The surface this nanobody covers is a helix and a neighbouring beta strand, with their adjoining loops, on the UPF0102 protein C8E03_101721 from Bacillota. All structures and effects described here are computed predictions rather than measurements.

Target: MNKRSLGDSYECIALLYLQAEGFEIIERNFRCKMGEIDIIAKKDGYLRFIEVKYRSDKRAGNPEEAVNCKKQRLISRSALYYMMKNGYSTDISCCFDVVAILGNEIRLYENAFEYCNDGKAL

Starting nanobody: QVQLVESGGGLVQPGGSLRLSCAASGFTFDDDSDNWVRQPPGKGLEWVSGIRISTGKTTYADSVEGRFTIIRDNDKKMVYLQMTSLKTEDTAVYYCARYEALRNGIYKLHEGQGTQVTVSS

Numbering is sequential along each chain, with no antibody scheme. Initially, the binder's framework residues Val37, Leu45 and Trp47 cover a largely hydrophobic patch around target Leu6 and Leu16, while CDR3 pairs backbone to backbone with target Asn104 and Ile106. Each candidate is compared with the parent sequence, meaning the best design so far.

The first candidate is Y99S+G105V, both in CDR3. Binder Tyr99 rests against target Leu16, Tyr17, Ala20 and Ile106 and hydrogen-bonds to the Tyr17 backbone, while binder Gly105 only grazes the strand. For this variant, predicted binding deteriorates, and no reliable pose emerges. Serine probably cannot fill the ring's space, but either edit could be responsible.

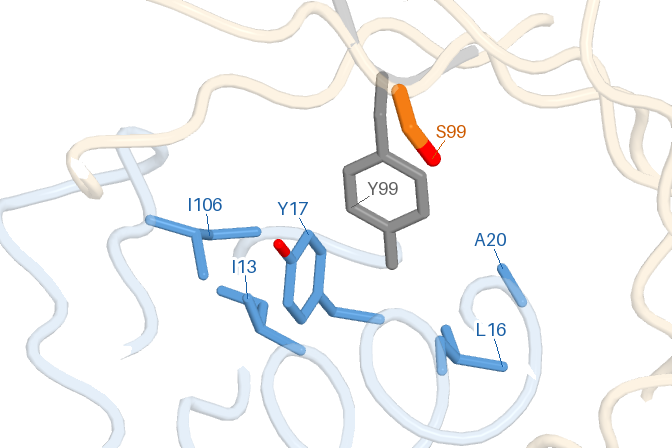
Y99S overlaid on the parent's pose, with the old side chain gray, the new one orange, and target Ile13, Leu16, Tyr17, Ala20 and Ile106 blue. Dashes in these pictures mark polar contacts in a single prediction; the text goes by what most predictions agree on, which may be fewer bonds.

N104G removes the side chain of binder Asn104, a CDR3 residue that just brushes target Arg107. The mutant shows enhanced binding in the prediction, and the edit is carried forward. Glycine makes equally little contact, so the contacts don't explain the gain. Perhaps the loop turns more easily.

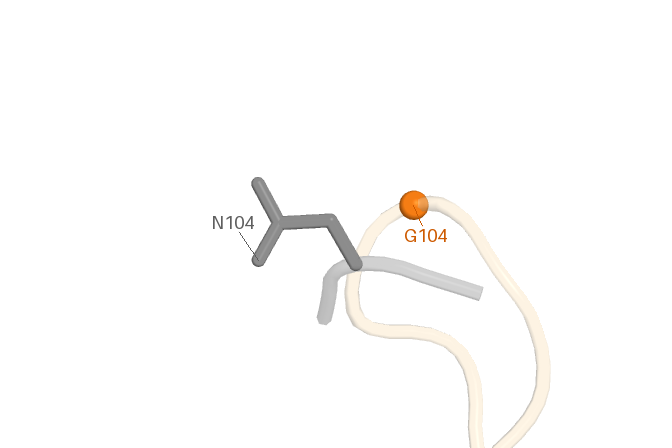
The N104G edit, with no target residue near enough to be drawn.

R52Y replaces binder Arg52 in CDR2, which forms a salt bridge with target Glu21 at the end of the helix. This variant's predicted affinity sinks far below the parent's, and its placement is uncertain. Tyrosine is neutral, so the lost charge pairing is the likely cause.

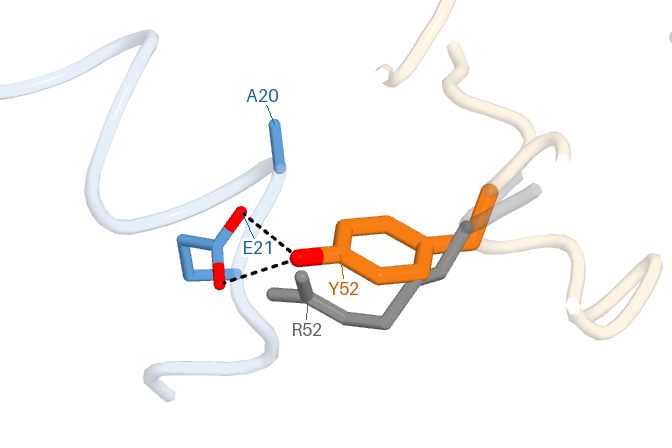
R52Y beside target Ala20 and Glu21.

R52H puts histidine in place of the same salt-bridging arginine. Here binding is expected to deteriorate sharply, again without a dependable pose. Histidine is shorter and mostly uncharged at neutral pH, which presumably makes it a poor partner for target Glu21.

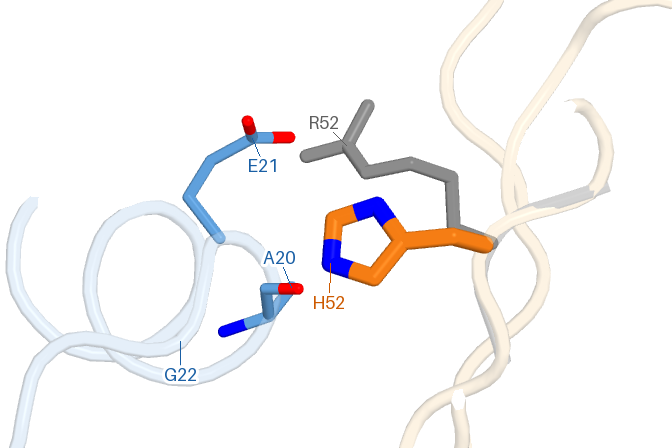
R52H overlaid on the parent's pose, near target Ala20, Glu21 and Gly22.

N35Y+L109I changes binder Asn35, which hardly reaches target Ala20, and binder Leu109 in CDR3, which contacts target Leu6 and Ile13 and hydrogen-bonds through its backbone to target Asn104. The double mutant's modelled binding is greatly diminished, and no clear complex results. Tyrosine may crowd the helix, or the beta-branched isoleucine may fit poorly, but the effects cannot be separated.

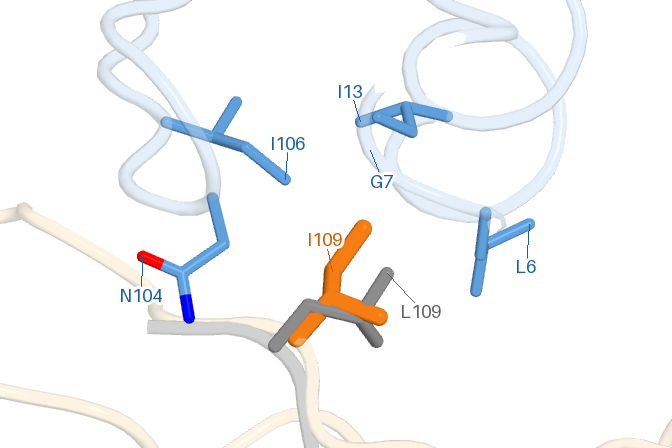
L109I among target Leu6, Gly7, Ile13, Asn104 and Ile106.

I106D puts a charge at binder Ile106, which lies against Glu105 and Arg107 on the target strand. The variant's computed affinity falls below the parent's, with no trustworthy pose. Although aspartate might pair with the arginine, it probably sacrifices nonpolar packing and is repelled by the glutamate.

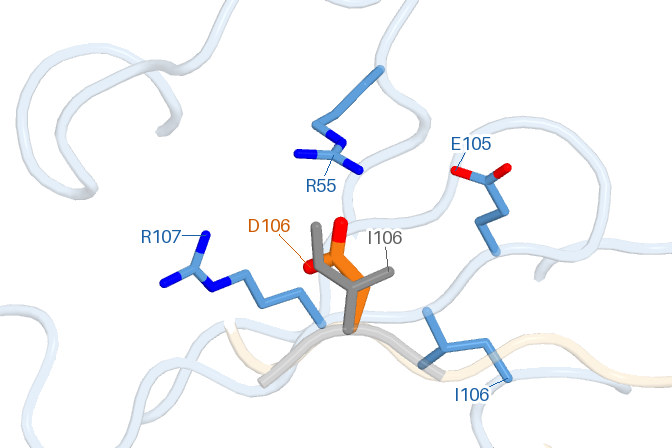
I106D with target Arg55, Glu105, Ile106 and Arg107.

G105W adds an indole at binder Gly105, which only skims target Ile106 and Arg107. For this variant, predicted binding deteriorates badly, and the binder cannot be placed with confidence. The loop may lack room here, or may need backbone angles that suit glycine.

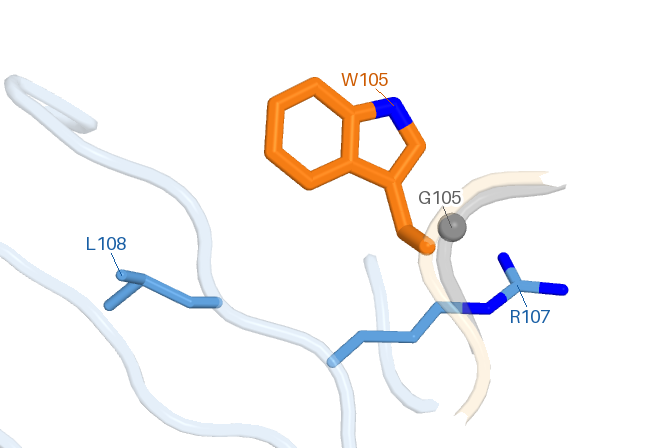
G105W next to target Arg107 and Leu108.

I106Y+L109F makes two CDR3 positions aromatic: Ile106, lying on target Glu105 and Arg107, and Leu109, lying on target Leu6 and Ile13. The mutant's predicted binding is greatly enhanced, and both edits join N104G in the parent sequence. Binder Tyr106 now spans target Glu105, Ile106 and Arg107, while binder Phe109 meets target Leu16 and retains the hydrogen bonds to target Asn104. The pose shifts, separating binder Val37 from target Leu6 and binder Glu111 from target Ser5. The broader rings plausibly cover the strand and helix well enough to outweigh those losses, though neither edit can be credited alone.

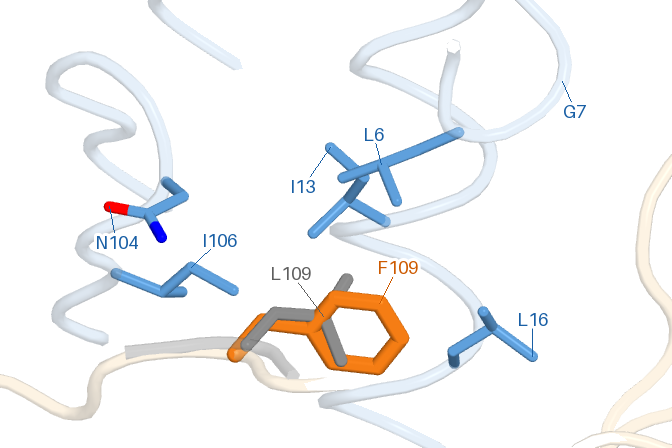
L109F with target Leu6, Gly7, Ile13, Leu16, Asn104 and Ile106.

Y99I replaces binder Tyr99, which now hydrogen-bonds to the backbone of target Ile13 and Tyr17 while nestling among target Leu16, Tyr17, Ala20 and Ile106. The variant's expected affinity drops far below the parent's, and its pose is unresolved. Hydrophobicity alone seems insufficient, since isoleucine, like serine, lacks a long ring that carries a hydroxyl to the helix backbone.

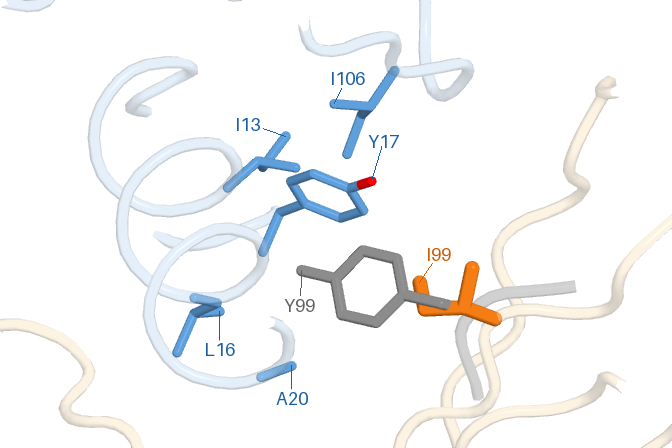
Y99I overlaid on the parent's pose, among target Ile13, Leu16, Tyr17, Ala20 and Ile106.

R52Y comes up on the updated parent sequence, where binder Arg52 still pairs with target Glu21. Binding is predicted to deteriorate steeply, with no convincing pose. The altered CDR3 apparently does not make that salt bridge dispensable.

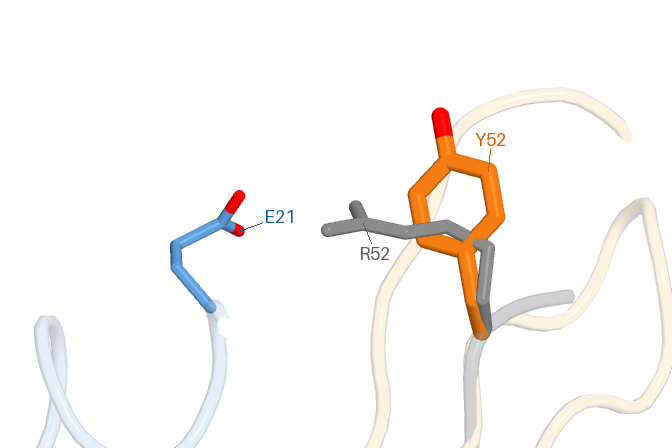
R52Y overlaid on the parent's pose, beside target Glu21.

R52H is also tried in this background, exchanging the arginine that faces target Glu21. The mutant's computed binding is much diminished, and its placement is unreliable. Both substitutes can donate a hydrogen bond, which suggests that arginine's charge and reach are what count.

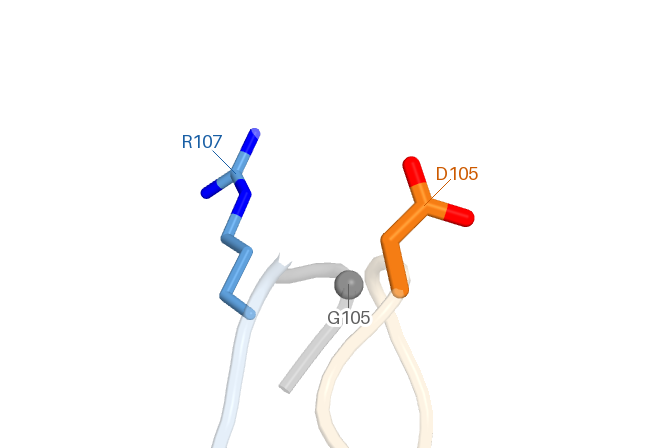
G105D, a separate edit to the same parent, beside target Arg107.

G105D, which in the order tried comes between those two Arg52 candidates, adds a short acidic side chain where binder Gly105 lightly touches target Ile106 and Arg107. Its predicted affinity sinks far below the parent's. The aspartate makes only glancing contact with target Tyr17, Ile106, Arg107 and Leu108, and binder Phe109 loses its packing against target Leu16. This suggests a disturbance that spreads along the loop, whereas R52H more likely acts by removing a direct interaction.

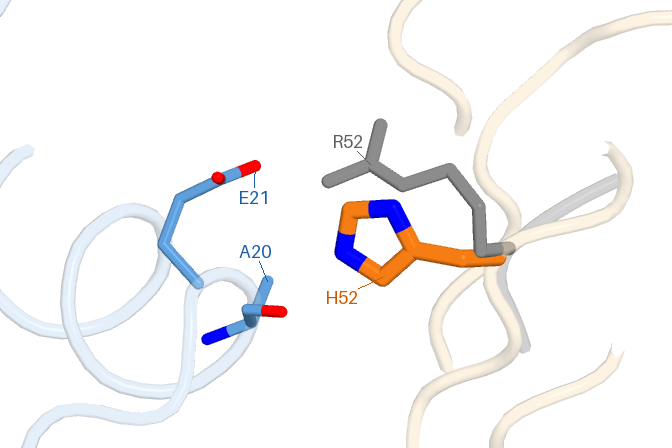
R52H overlaid on the parent's pose, with target Ala20, Glu21 and Gly22.

F109H changes binder Phe109, whose ring sits on target Leu16 and whose backbone bonds to target Asn104. For this variant, modelled binding deteriorates severely, leaving no credible pose. Histidine could make the same backbone bonds, so the likelier problem is a smaller, polar ring in a hydrophobic patch.

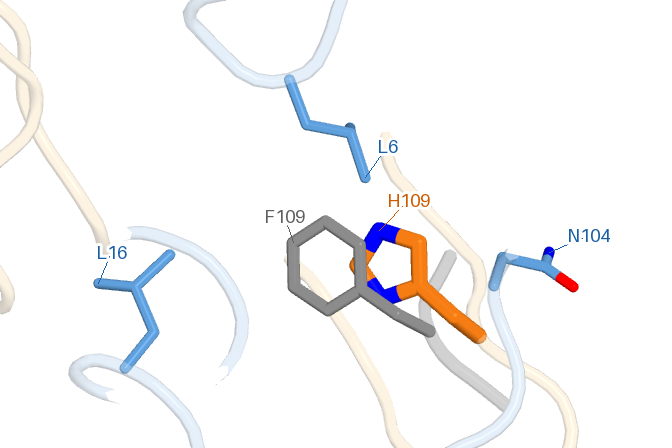
F109H near target Leu6, Leu16 and Asn104.

Y106M swaps a flexible chain for the binder ring that spans target Glu105, Ile106 and Arg107. The mutant's predicted binding is strongly diminished. Methionine keeps only the contact with target Arg107, which supports the idea that a broad, flat side chain suits this stretch of strand.

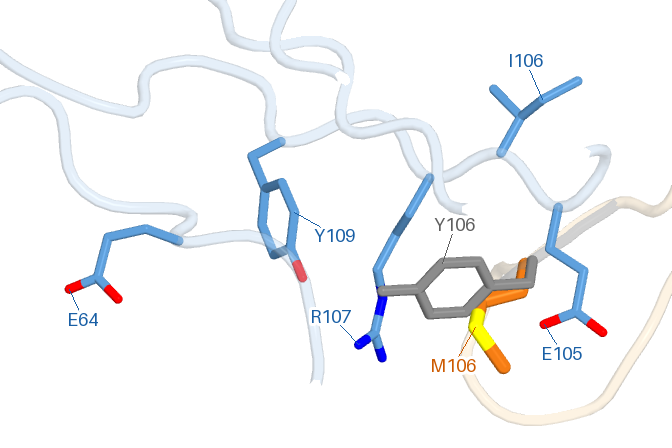
Y106M with target Glu64, Glu105, Ile106, Arg107 and Tyr109.

G105V, this time alone, replaces the binder glycine that grazes target Ile106 and Arg107. The variant's computed affinity falls far below the parent's, and no firm pose is found. Beta-branched valine restricts the backbone, probably where the loop needs freedom to turn.

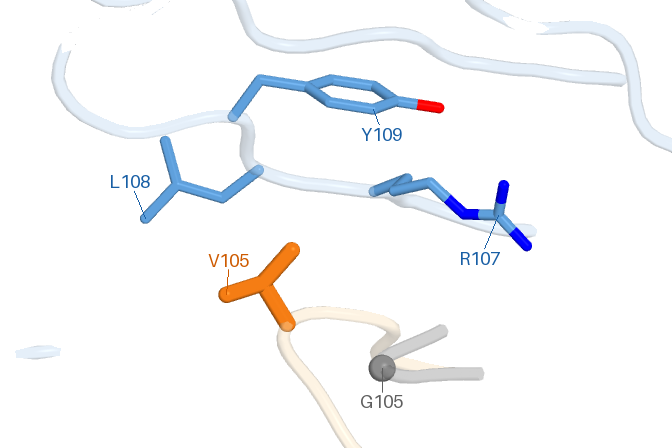
G105V alongside target Arg107, Leu108 and Tyr109.

G105E places a longer acidic side chain at that same lightly contacting glycine. For this variant, predicted binding deteriorates, though less than with aspartate or valine. The new glutamate lies against target Arg107 and forms a salt bridge with it, which may repay part of the cost of losing glycine. An added contact does not guarantee a better design.

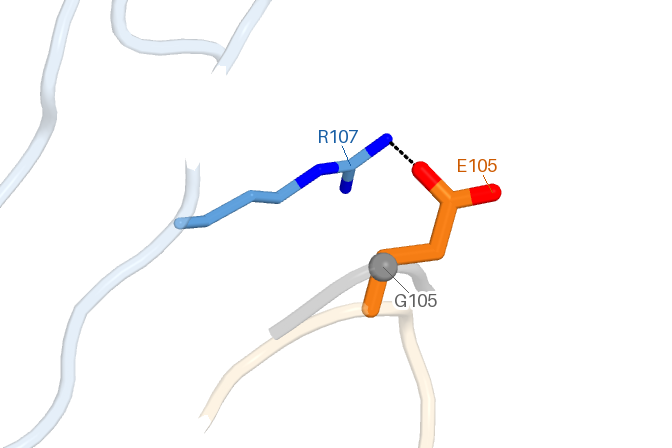
G105E beside target Arg107.

S33I changes binder Ser33 in CDR1, which has no consistent contact with the target. The mutant's predicted binding is enhanced, and the edit is kept. Ile33 packs against target Glu21, the partner of binder Arg52. Farther away, binder Tyr95 gains contact with target Leu6, binder Phe109 reaches target Gly7, and binder Glu111 hydrogen-bonds to that glycine's backbone. Filling space at one end of the helix may help the whole nanobody settle.

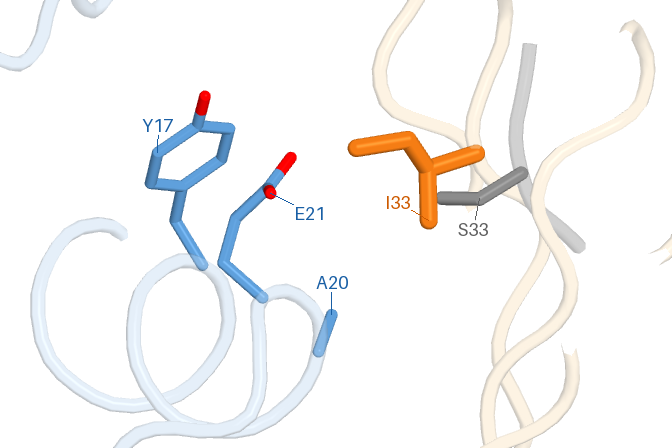
S33I near target Tyr17, Ala20 and Glu21.

The best design overall is S33I+N104G+I106Y+L109F, which has a confidently modelled interface and is predicted to bind far better than the start.

Final sequence: QVQLVESGGGLVQPGGSLRLSCAASGFTFDDDIDNWVRQPPGKGLEWVSGIRISTGKTTYADSVEGRFTIIRDNDKKMVYLQMTSLKTEDTAVYYCARYEALRGGYYKFHEGQGTQVTVSS

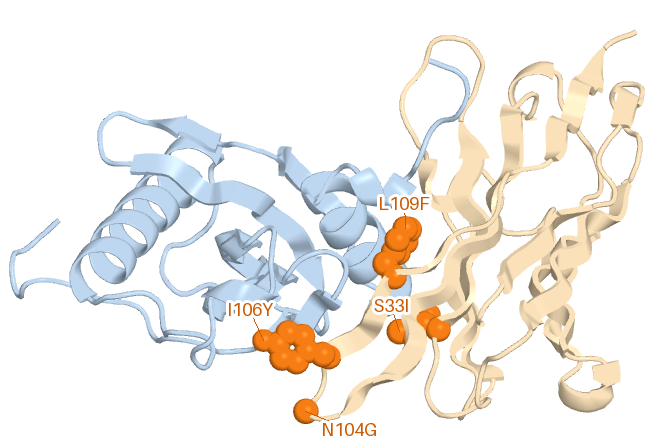
The whole final complex, with the target pale blue, the binder pale orange, and the side chains that differ from the start as orange spheres.

For this target, the predictions favor aromatic side chains along CDR3. Binder Tyr99 fits between helix and strand and hydrogen-bonds to the helix backbone, binder Tyr106 lies across target Glu105 to Arg107, and binder Phe109 covers target Leu6, Gly7, Ile13 and Leu16. At target Glu21, they favor the long, positive Arg52 from the binder, with the nonpolar Ile33 packing alongside. Glycine is preferred at binder positions 104 and 105, probably for the shape it allows the loop. The best design also retains the framework packing of Val37, Leu45 and Trp47 and the backbone pairing of binder Tyr107 with target Ile106, although no candidate edits those positions.

The predictions argue against removing the ring at binder position 99, giving up the charge at 52, putting an acidic or slender, flexible side chain at 106, or making 109 polar. They also disfavor every side chain tried at 105, even one that gains a salt bridge.